# Nanobody design against a DinB-like domain-containing protein from Chloroflexota

Target sequence: MPASDDTATIKAKLNDERAKLLESFANLPREAMLKPFGDAGWTIKDLLAHVAMAESVNVKFAKMMVTRETPVQLKELAADYPDFPGEFELDKFNAWMTERWRAKSLDEILAALNATRADTLAWLDMLTPEQLERSGAHAVWGDQSVRQMLRILVIHDKFHRGDIEKRKA

Starting nanobody, numbered sequentially along its chain: QVQLQESGGGLVQAGGSLRLSCAASGSNIGEGLFGWYRQAPGKEREFVAAIIDEEILYYADSVKGRFTISRDNAKNTVYLQMNSLKPEDTAVYYCAVFRFPFIFPFYWGQGTQVTVSS

Co-folded model of the target and the binder:
């Protein structure tokens, strides 16, 4: 139950759940990817945009934990998003990022899924066990280690695969 | 919309136990990450515990070994078992759910008061 996985184990879980996620929509026609469902009107494209965006943001935060000599706070992400208007506030940042990612085309989102995951895996290959334990202060979750942030990506793929599977049923 | 309702709070003597419940409607709790938070008078809301799936559990250091988060998918309910309660555990306890696609909580319960007397 504790997230004690080493980098090899985390990488294996990332690959396995990503393969299952990709398989869940591999045979859907483009129109099905763009059809709204549920009360919020999200499409499968919107779910995938969210998956890619969440990975990009979480990995940037985790990279800050590794490169900084002092503990980092989530609000320091503002330095990586200079186009974000005003002072960093987590709800406003999330809304801003979500709309930017949902505005992308399906092809752009599919490319981004692959690119963000490739970046994550390449970075994971460079991490030491000590770096996995580096931490940062999350506004909601309290202190989070790099290890914990990476494990969340595995579960995130799994949950959204579940969303896609329910839509197909 | 997801709606969360906490229950099980009350007054208890130090060393005692309480079990909080969080009943969810409008969402399957197995599809989200659920957390417990608390806010003492004059303090900011703080993280207590979270459950992503039955295998991934997080606890604040101040409650490790004393509190246990769990879920019952059949009842669409998340629980917080609080043992060995201390006066510093006195707070309003809030249940929250983190909907994927979002990184942080978007739905909160109304809270339940826990008061631990010495």
């Amino acid at each position: 139950m504790p997230a004690s996985d080493d980098t090899a184990t985390i990488k294996a879980k990332l690959n396995d759940e990503r393969a299952k996620l990709l398989e869940s929509f591999a045979n859907l026609p483009r129109e099905a990817m763009l059809k709204p469902f549920g009360d919020a009107g999200w499409t499968i494209k919107d779910l995938l945009a969210h998956v890619a965006m969440a990975e990009s943001v979480n990995v940037k935060f985790a990279k800050m934990m590794v490169t900084r000599e002092t503990p980092v706070q989530l609000k320091e992400l503002a330095a990586d998003y200079p186009d974000f208007p005003g002072e960093f506030e987590l709800d406003k940042f999330n809304a801003w990022m979500t709309e930017r990612w949902r505005a992308k085309s399906l092809d752009e989102i599919l490319a981004a899924l692959n690119a963000t995951r490739a970046d994550t895996l390449a970075w994971l290959d460079m991490l030491t066990p000590e770096q996995l334990e580096r931490s940062g202060a999350h506004a909601v979750w309290g202190d989070q280690s790099v290890r914990q942030m990476l494990r969340i990506l595995v579960i995130h793929d799994k949950f959204h695969r579940g969303d896609i599977e329910k839509r197909k049923a | 919309q997801v709606q969360l309702q906490e229950s099980g709070g009350g007054l208890v003597q130090a060393g005692g136990s309480l079990r909080l419940s969080c009943a969810a409607s409008g969402s399957n709790i197995g599809e989200g990450l659920f957390g417990w938070y608390r806010q003492a008078p004059g303090k900011e809301r703080e993280f207590v515990a979270a459950i992503i799936d039955e295998e991934i559990l997080y606890y604040a250091d101040s409650v490790k070994g004393r509190f246990t988060i769990s879920r019952d998918n059949a009842k669409n309910t998340v629980y917080l078992q609080m043992n060995s309660l201390k006066p510093e555990d006195t707070a309003v306890y809030y249940c929250a759910v983190f909907r994927f696609p979002f990184i942080f909580p978007f739905y909160w319960g109304q809270g339940t008061q826990v008061t631990v007397s010495s």

All structures and binding outcomes here come from computational prediction, and none has been measured experimentally.

## Trial 1

What does E31D/F104G, shortening a CDR1 acid and removing a CDR3 ring, do to the starting design?

Result: Predicted binding is unchanged, and the starting design remains the running best. Binder Asp31 loses the salt bridge that glutamate makes with target Lys166, and Gly104 gives up the packing on target Leu90, Asp91, Asn94 and Val140. The nanobody shifts and finds contacts at target Gly142 and Ile152, which may compensate.

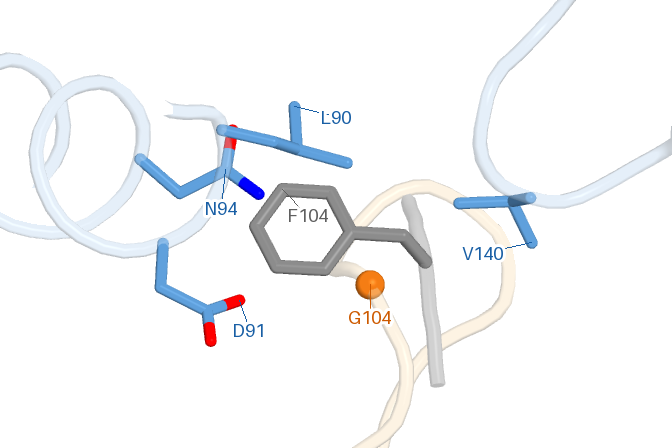
F104G beside target Leu90, Asp91, Asn94 and Val140, with the old side chain gray, the new orange and target residues blue. In every panel, a dashed line is a polar contact in that particular model; the description keeps to bonds found in a majority of the models.

## Trial 2

How does the CDR3 combination F102S/F104Y/P105L fare?

Result: It makes no appreciable difference to predicted binding and is not kept. In a shifted pose, binder Tyr104 rests on target Ala95, while Ser102 and Leu105 find no lasting partner. The original contacts of binder Phe104 and Pro105 with target Val140 therefore seem dispensable.

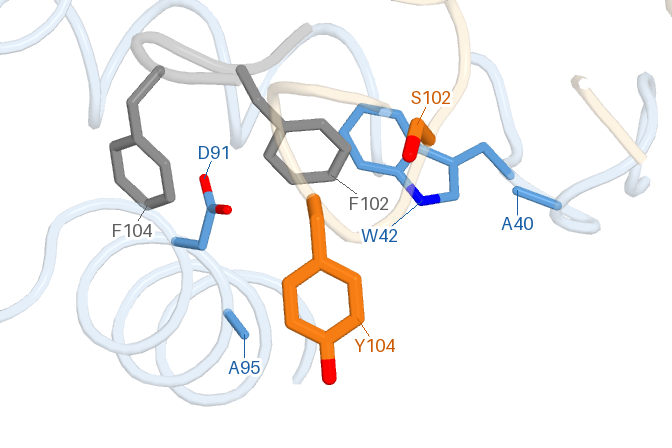
F104Y/F102S near target Trp42, Asp91 and Ala95, with the old binder overlaid on the new pose.

## Trial 3

What follows from E55M/F100L/F102P, spanning CDR2 and CDR3?

Result: Predicted binding is reduced, and the variant cannot be placed reliably. In the running best, binder Phe100 packs against target His156, Phe159 and His160, whereas Glu55 and Phe102 only graze the target. Leucine may fill that site less well, or proline may distort the loop.

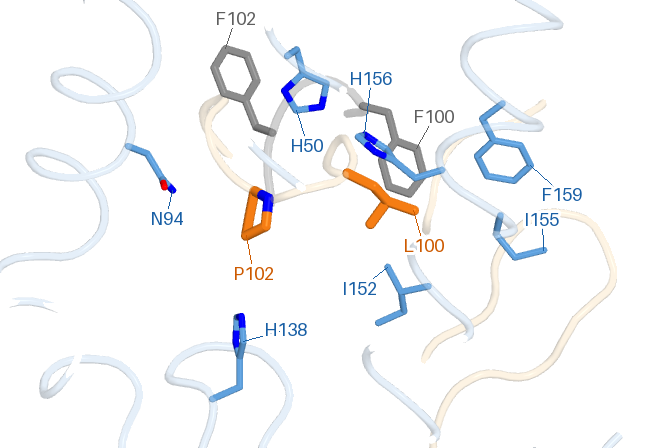
F100L/F102P overlaid on the earlier pose, near target His50, His156 and Phe159.

## Trial 4

What about E55P/Y58E in CDR2, together with F104V in CDR3?

Result: These swaps are expected to reduce affinity. No dependable pose emerges. Binder Phe104 has already been replaced without net cost, so suspicion falls more on the backbone constraint of Pro55, or on an acid replacing the Tyr58 ring that lies against target Gln148.

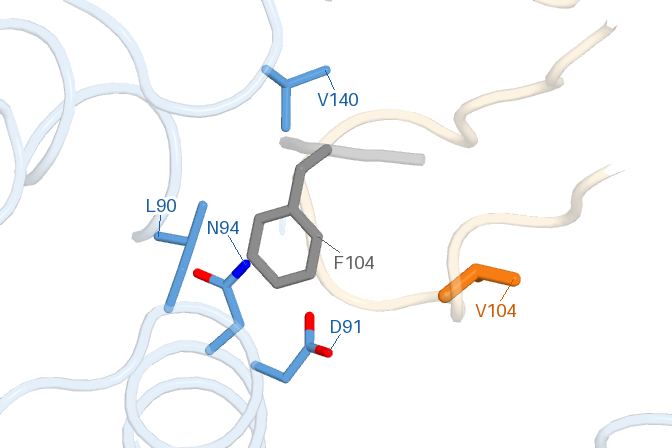
F104V overlaid on the earlier pose, beside target Leu90, Asp91, Asn94 and Val140.

## Trial 5

How does L33R/F98Y, adding a charge to CDR1 and a hydroxyl to CDR3, compare?

Result: Predicted binding is reduced, and the binder's position becomes uncertain. Binder Leu33 and Phe98 both pack on target Trp141 in the running best, and Phe98 also meets target Val140. Burying polar groups against this hydrophobic loop is plausibly costly.

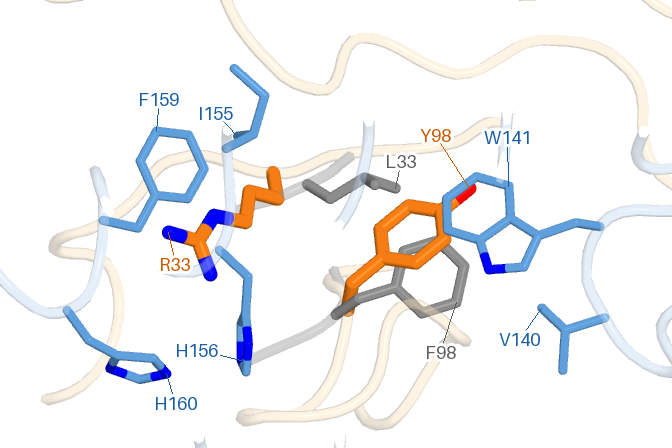
L33R/F98Y overlaid on the earlier pose, near target Val140, Trp141 and Phe159.

## Trial 6

What happens when G32Y/I56F places aromatic rings in CDR1 and CDR2?

Result: Predicted binding is improved, making this the running best. Binder Phe56 packs on target Arg151 and Ile155 as isoleucine does, perhaps covering the helix better, while Tyr32 has no stable contact. The pose also moves: binder Arg99 gains a salt bridge with target Asp163, and binder Ile103 meets target Trp42. Neither swap can be credited alone.

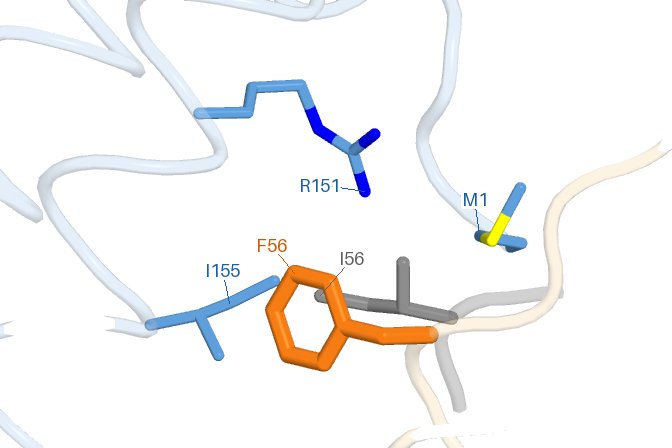
I56F beside target Met1, Arg151 and Ile155.

## Trial 7

What is the effect of three polar replacements, L33T in CDR1 and F98D/F102S in CDR3?

Result: Affinity is expected to fall, and the complex is poorly defined. In the running best, binder Leu33 and Phe98 cover target Trp141, and binder Phe102 now lies against target Ala54, Asn58, Leu90 and His156. The replacements probably remove too much nonpolar surface.

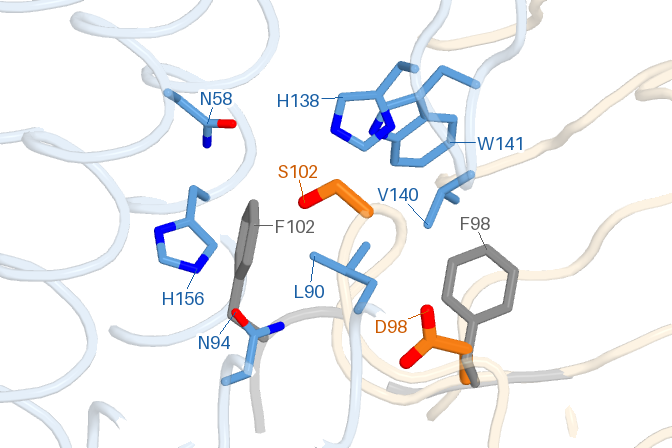
F102S/F98D overlaid on the earlier pose, near target Asn58, Leu90, Val140 and Trp141.

## Trial 8

How does the running best respond to D53S in CDR2 and F106L in CDR3?

Result: Predicted binding is greatly reduced, with no trustworthy pose. Serine cannot reproduce the salt bridge from binder Asp53 to target Lys158, and leucine offers less surface than binder Phe106 presents to target Val140. Either change could contribute.

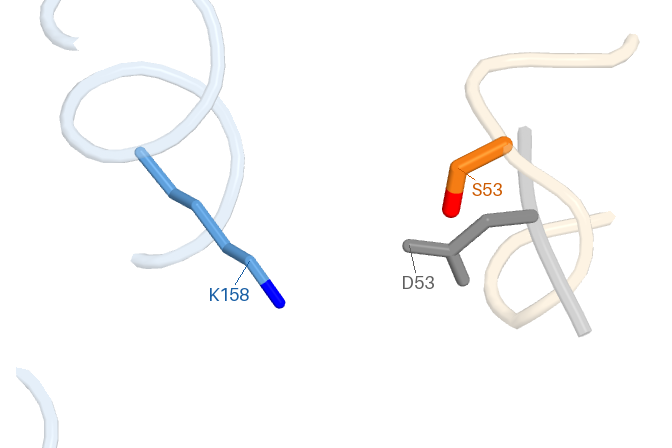
D53S beside target Lys158.

## Trial 9

What comes of D53N/L57K in CDR2 combined with F98Y in CDR3?

Result: A large reduction in affinity is expected, and the docking is unreliable. Asparagine resembles binder Asp53 in shape but lacks the charge to pair with target Lys158. Binder Tyr98 again brings a hydroxyl toward target Val140 and Trp141. Binder Leu57 only brushes target Met1, so its replacement is a less obvious cause.

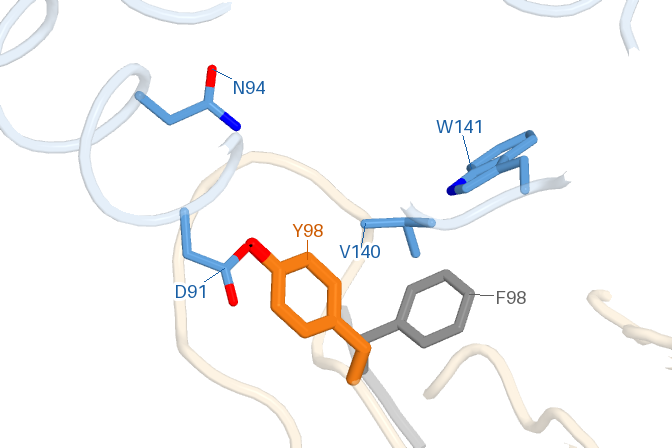
F98Y near target Asp91, Asn94, Val140 and Trp141.

## Trial 10

What if F56V/F106W shrinks a CDR2 side chain and enlarges one in CDR3?

Result: Predicted binding drops sharply, and no convincing placement is found. Valine may be too short to replace binder Phe56 against target Arg151 and Ile155, while binder Trp106 may crowd target Val140.

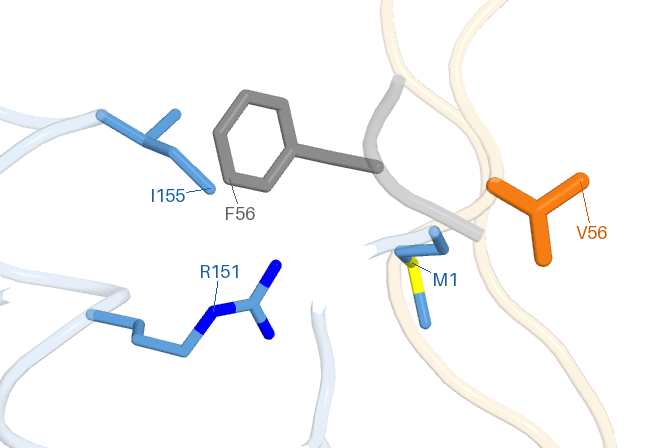
F56V overlaid on the earlier pose, beside target Arg151 and Ile155.

## Trial 11

Where does L33I/F102L/F106D, in CDR1 and CDR3, leave the design?

Result: Predicted binding is essentially unchanged, so the running best stands. Binder Ile33 loosens its hold on target Trp141, and Asp106 leaves target Val140, but binder Leu102 still packs on target Ala54, Asn58 and His156. A salt bridge from binder Glu55 to target Lys13 appears as the one to target Asp163 disappears. A ring at binder position 106 seems optional, which points toward D53S in trial 8.

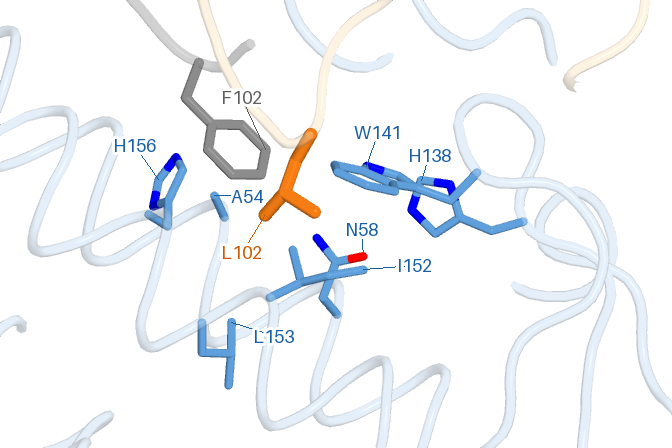
F102L near target Ala54, Asn58, Ile152 and His156, with the old binder overlaid on the new pose.

## Trial 12

How does I52F/Y58L in CDR2 perform alongside F102L in CDR3?

Result: Predicted binding is greatly improved, and all three swaps enter the running best. Binder Phe52 retains the contacts with target Trp141 and Ile155, Leu58 now reaches Trp141 too, and the backbone of binder Tyr59 hydrogen-bonds to target Gln144. Binder Leu102 makes only glancing contact, so better hydrophobic fit in CDR2 is the likelier explanation.

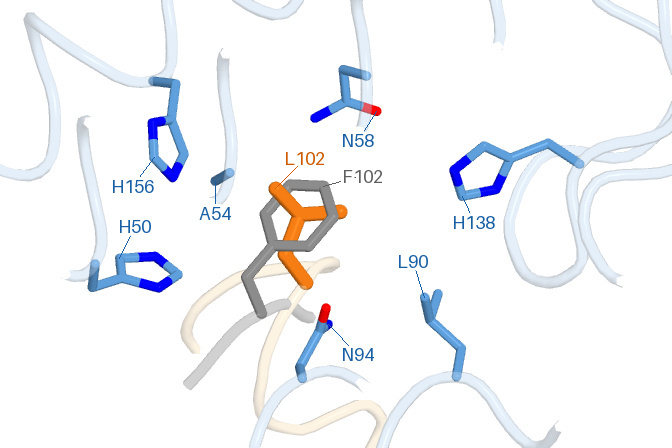
F102L near target Ala54, Asn58, Leu90 and Asn94.

## Trial 13

What does E31W/L58Q, in CDR1 and CDR2, change?

Result: The pair is expected to reduce affinity substantially. Binder Trp31 lies on target Gly162, forfeiting the salt bridge with Lys166. Polar Gln58 in the binder no longer packs on target Trp141, and the neighboring backbone bond to target Gln144 is lost.

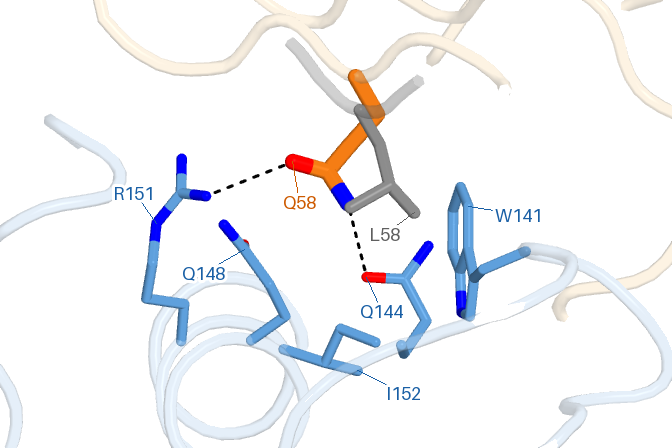
L58Q near target Trp141, Gln144 and Gln148.

## Trial 14

How do E31Q/L58H/L102F, one swap in each CDR, work out?

Result: Predicted binding is much reduced. Binder His58 hydrogen-bonds to target Trp141, Asp143 and Gln144, and binder Phe102 packs on target Asn58 and Asn94. These gains apparently fail to offset the losses shared with trial 13: the salt bridge to target Lys166, the packing of binder Phe56 on target Arg151, and the backbone bond from binder Tyr59.

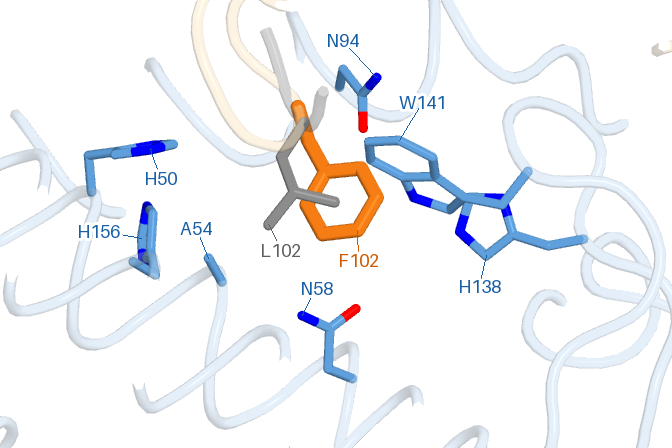
L102F near target Ala54, Asn58, Asn94 and His156.

## Trial 15

What is the outcome of F56Q in CDR2 with F100L/I103K in CDR3?

Result: Expected affinity is far lower. Binder Gln56 keeps target Ile155 but loses Arg151 and Ile152, and binder Leu100 trades target His160 for Trp141. Binder Lys103 still packs on target Trp42, so the lost rings are the more plausible causes.

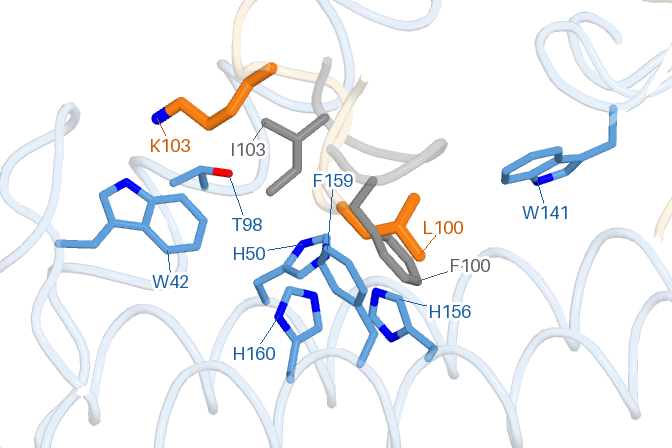
F100L/I103K near target Trp42, His156, Phe159 and His160.

## Trial 16

What about F56W/F100I, a larger CDR2 ring and a branched CDR3 side chain?

Result: Predicted binding is reduced. Binder Trp56 stays on the target helix, exchanging Ile152 for Val154. Binder Ile100 retains only target Phe159, leaving His156 and His160 without its packing, which may account for the decline.

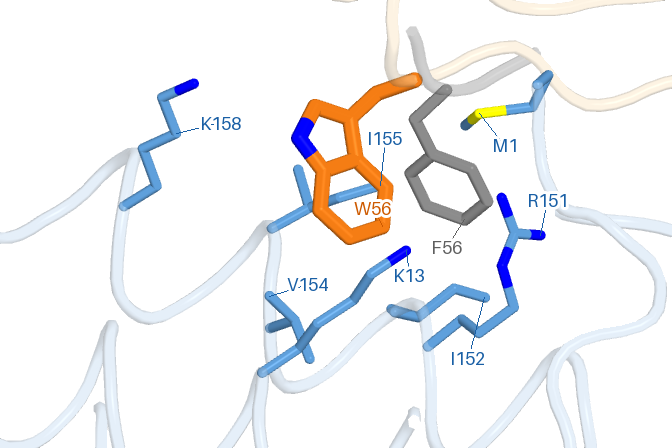
F56W near target Arg151, Ile152, Val154 and Ile155.

## Trial 17

What happens when F100D/I103R puts opposite charges into CDR3?

Result: The pair is expected to enhance affinity and joins the running best. Binder Asp100 replaces ring packing with hydrogen bonds to target His50, His156 and His160, while Arg103 makes only light contacts. A carboxylate plausibly satisfies these clustered histidines in a way leucine and isoleucine cannot, although the swap is not tested alone.

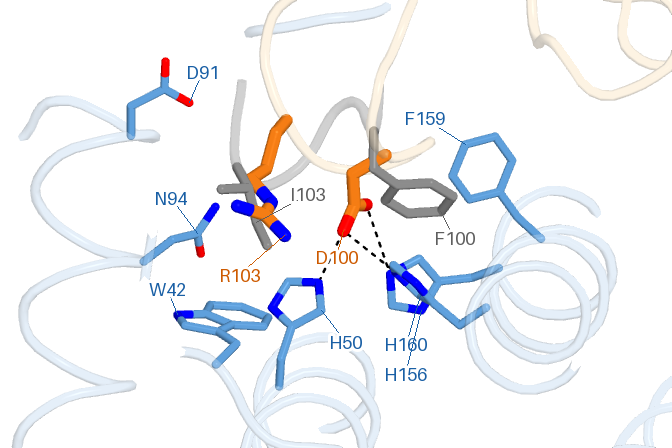
F100D/I103R near target Trp42, His50, His156 and His160.

## Trial 18

How does L33I in CDR1 fare with R99S/F104T in CDR3?

Result: Predicted binding is improved, and these swaps are carried forward. Binder Thr104 gives up broad packing for side-chain and backbone hydrogen bonds with target Asp91, a plausible source of the gain. Binder Ile33 packs on target Phe159 instead of Trp141, which binder Phe52 meets again. Binder Ser99, like the arginine before it, merely skims target Phe159.

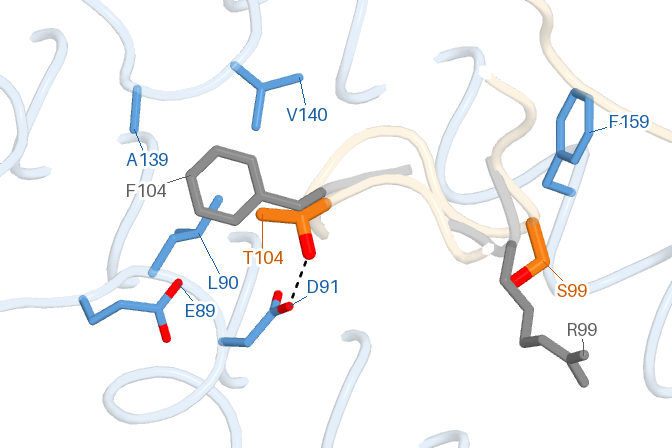
F104T/R99S near target Leu90, Asp91, Val140 and Phe159.

## What the target wants from a binder

The design from trial 18 is the overall best, with a confidently modelled interface and far better predicted binding than the start.

Final sequence: QVQLQESGGGLVQAGGSLRLSCAASGSNIGEYIFGWYRQAPGKEREFVAAIFDEEFLLYADSVKGRFTISRDNAKNTVYLQMNSLKPEDTAVYYCAVFSDPLRTPFYWGQGTQVTVSS

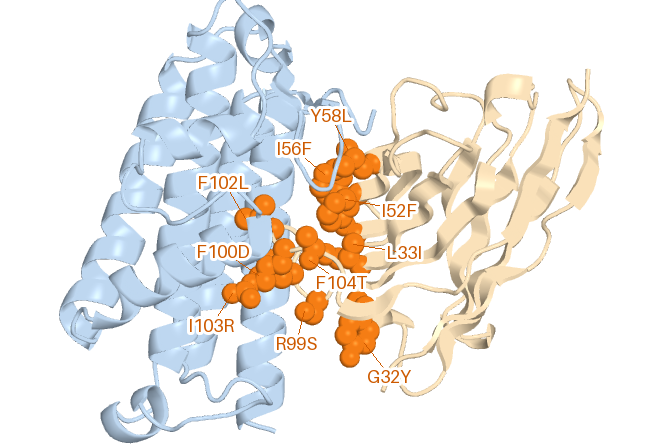
The final complex, with the target pale blue, the binder pale orange and side chains that differ from the start as orange spheres.

The predictions favor hydrophobic cover for target Val140, Trp141, Ile152 and Ile155. Binder Phe52, Phe56, Leu58 and Phe98 supply it, helped by framework Phe47 and by Pro101 in CDR3. Binder Leu102 adds packing on target Ala54 and Asn58.

Around this core, the predictions favor matched polar partners: binder Asp100 for target His50, His156 and His160, binder Asp53 for target Lys158, and binder Thr104 for target Asp91. Binder Glu31 pairs with target Lys166, though trial 1 loses that bridge without net predicted cost.

They argue against removing the charge at binder position 53, making positions 58 or 98 polar, replacing Phe56 with valine, glutamine or tryptophan, and putting leucine or isoleucine at 100. Every trial combines swaps, so each of these preferences remains an inference.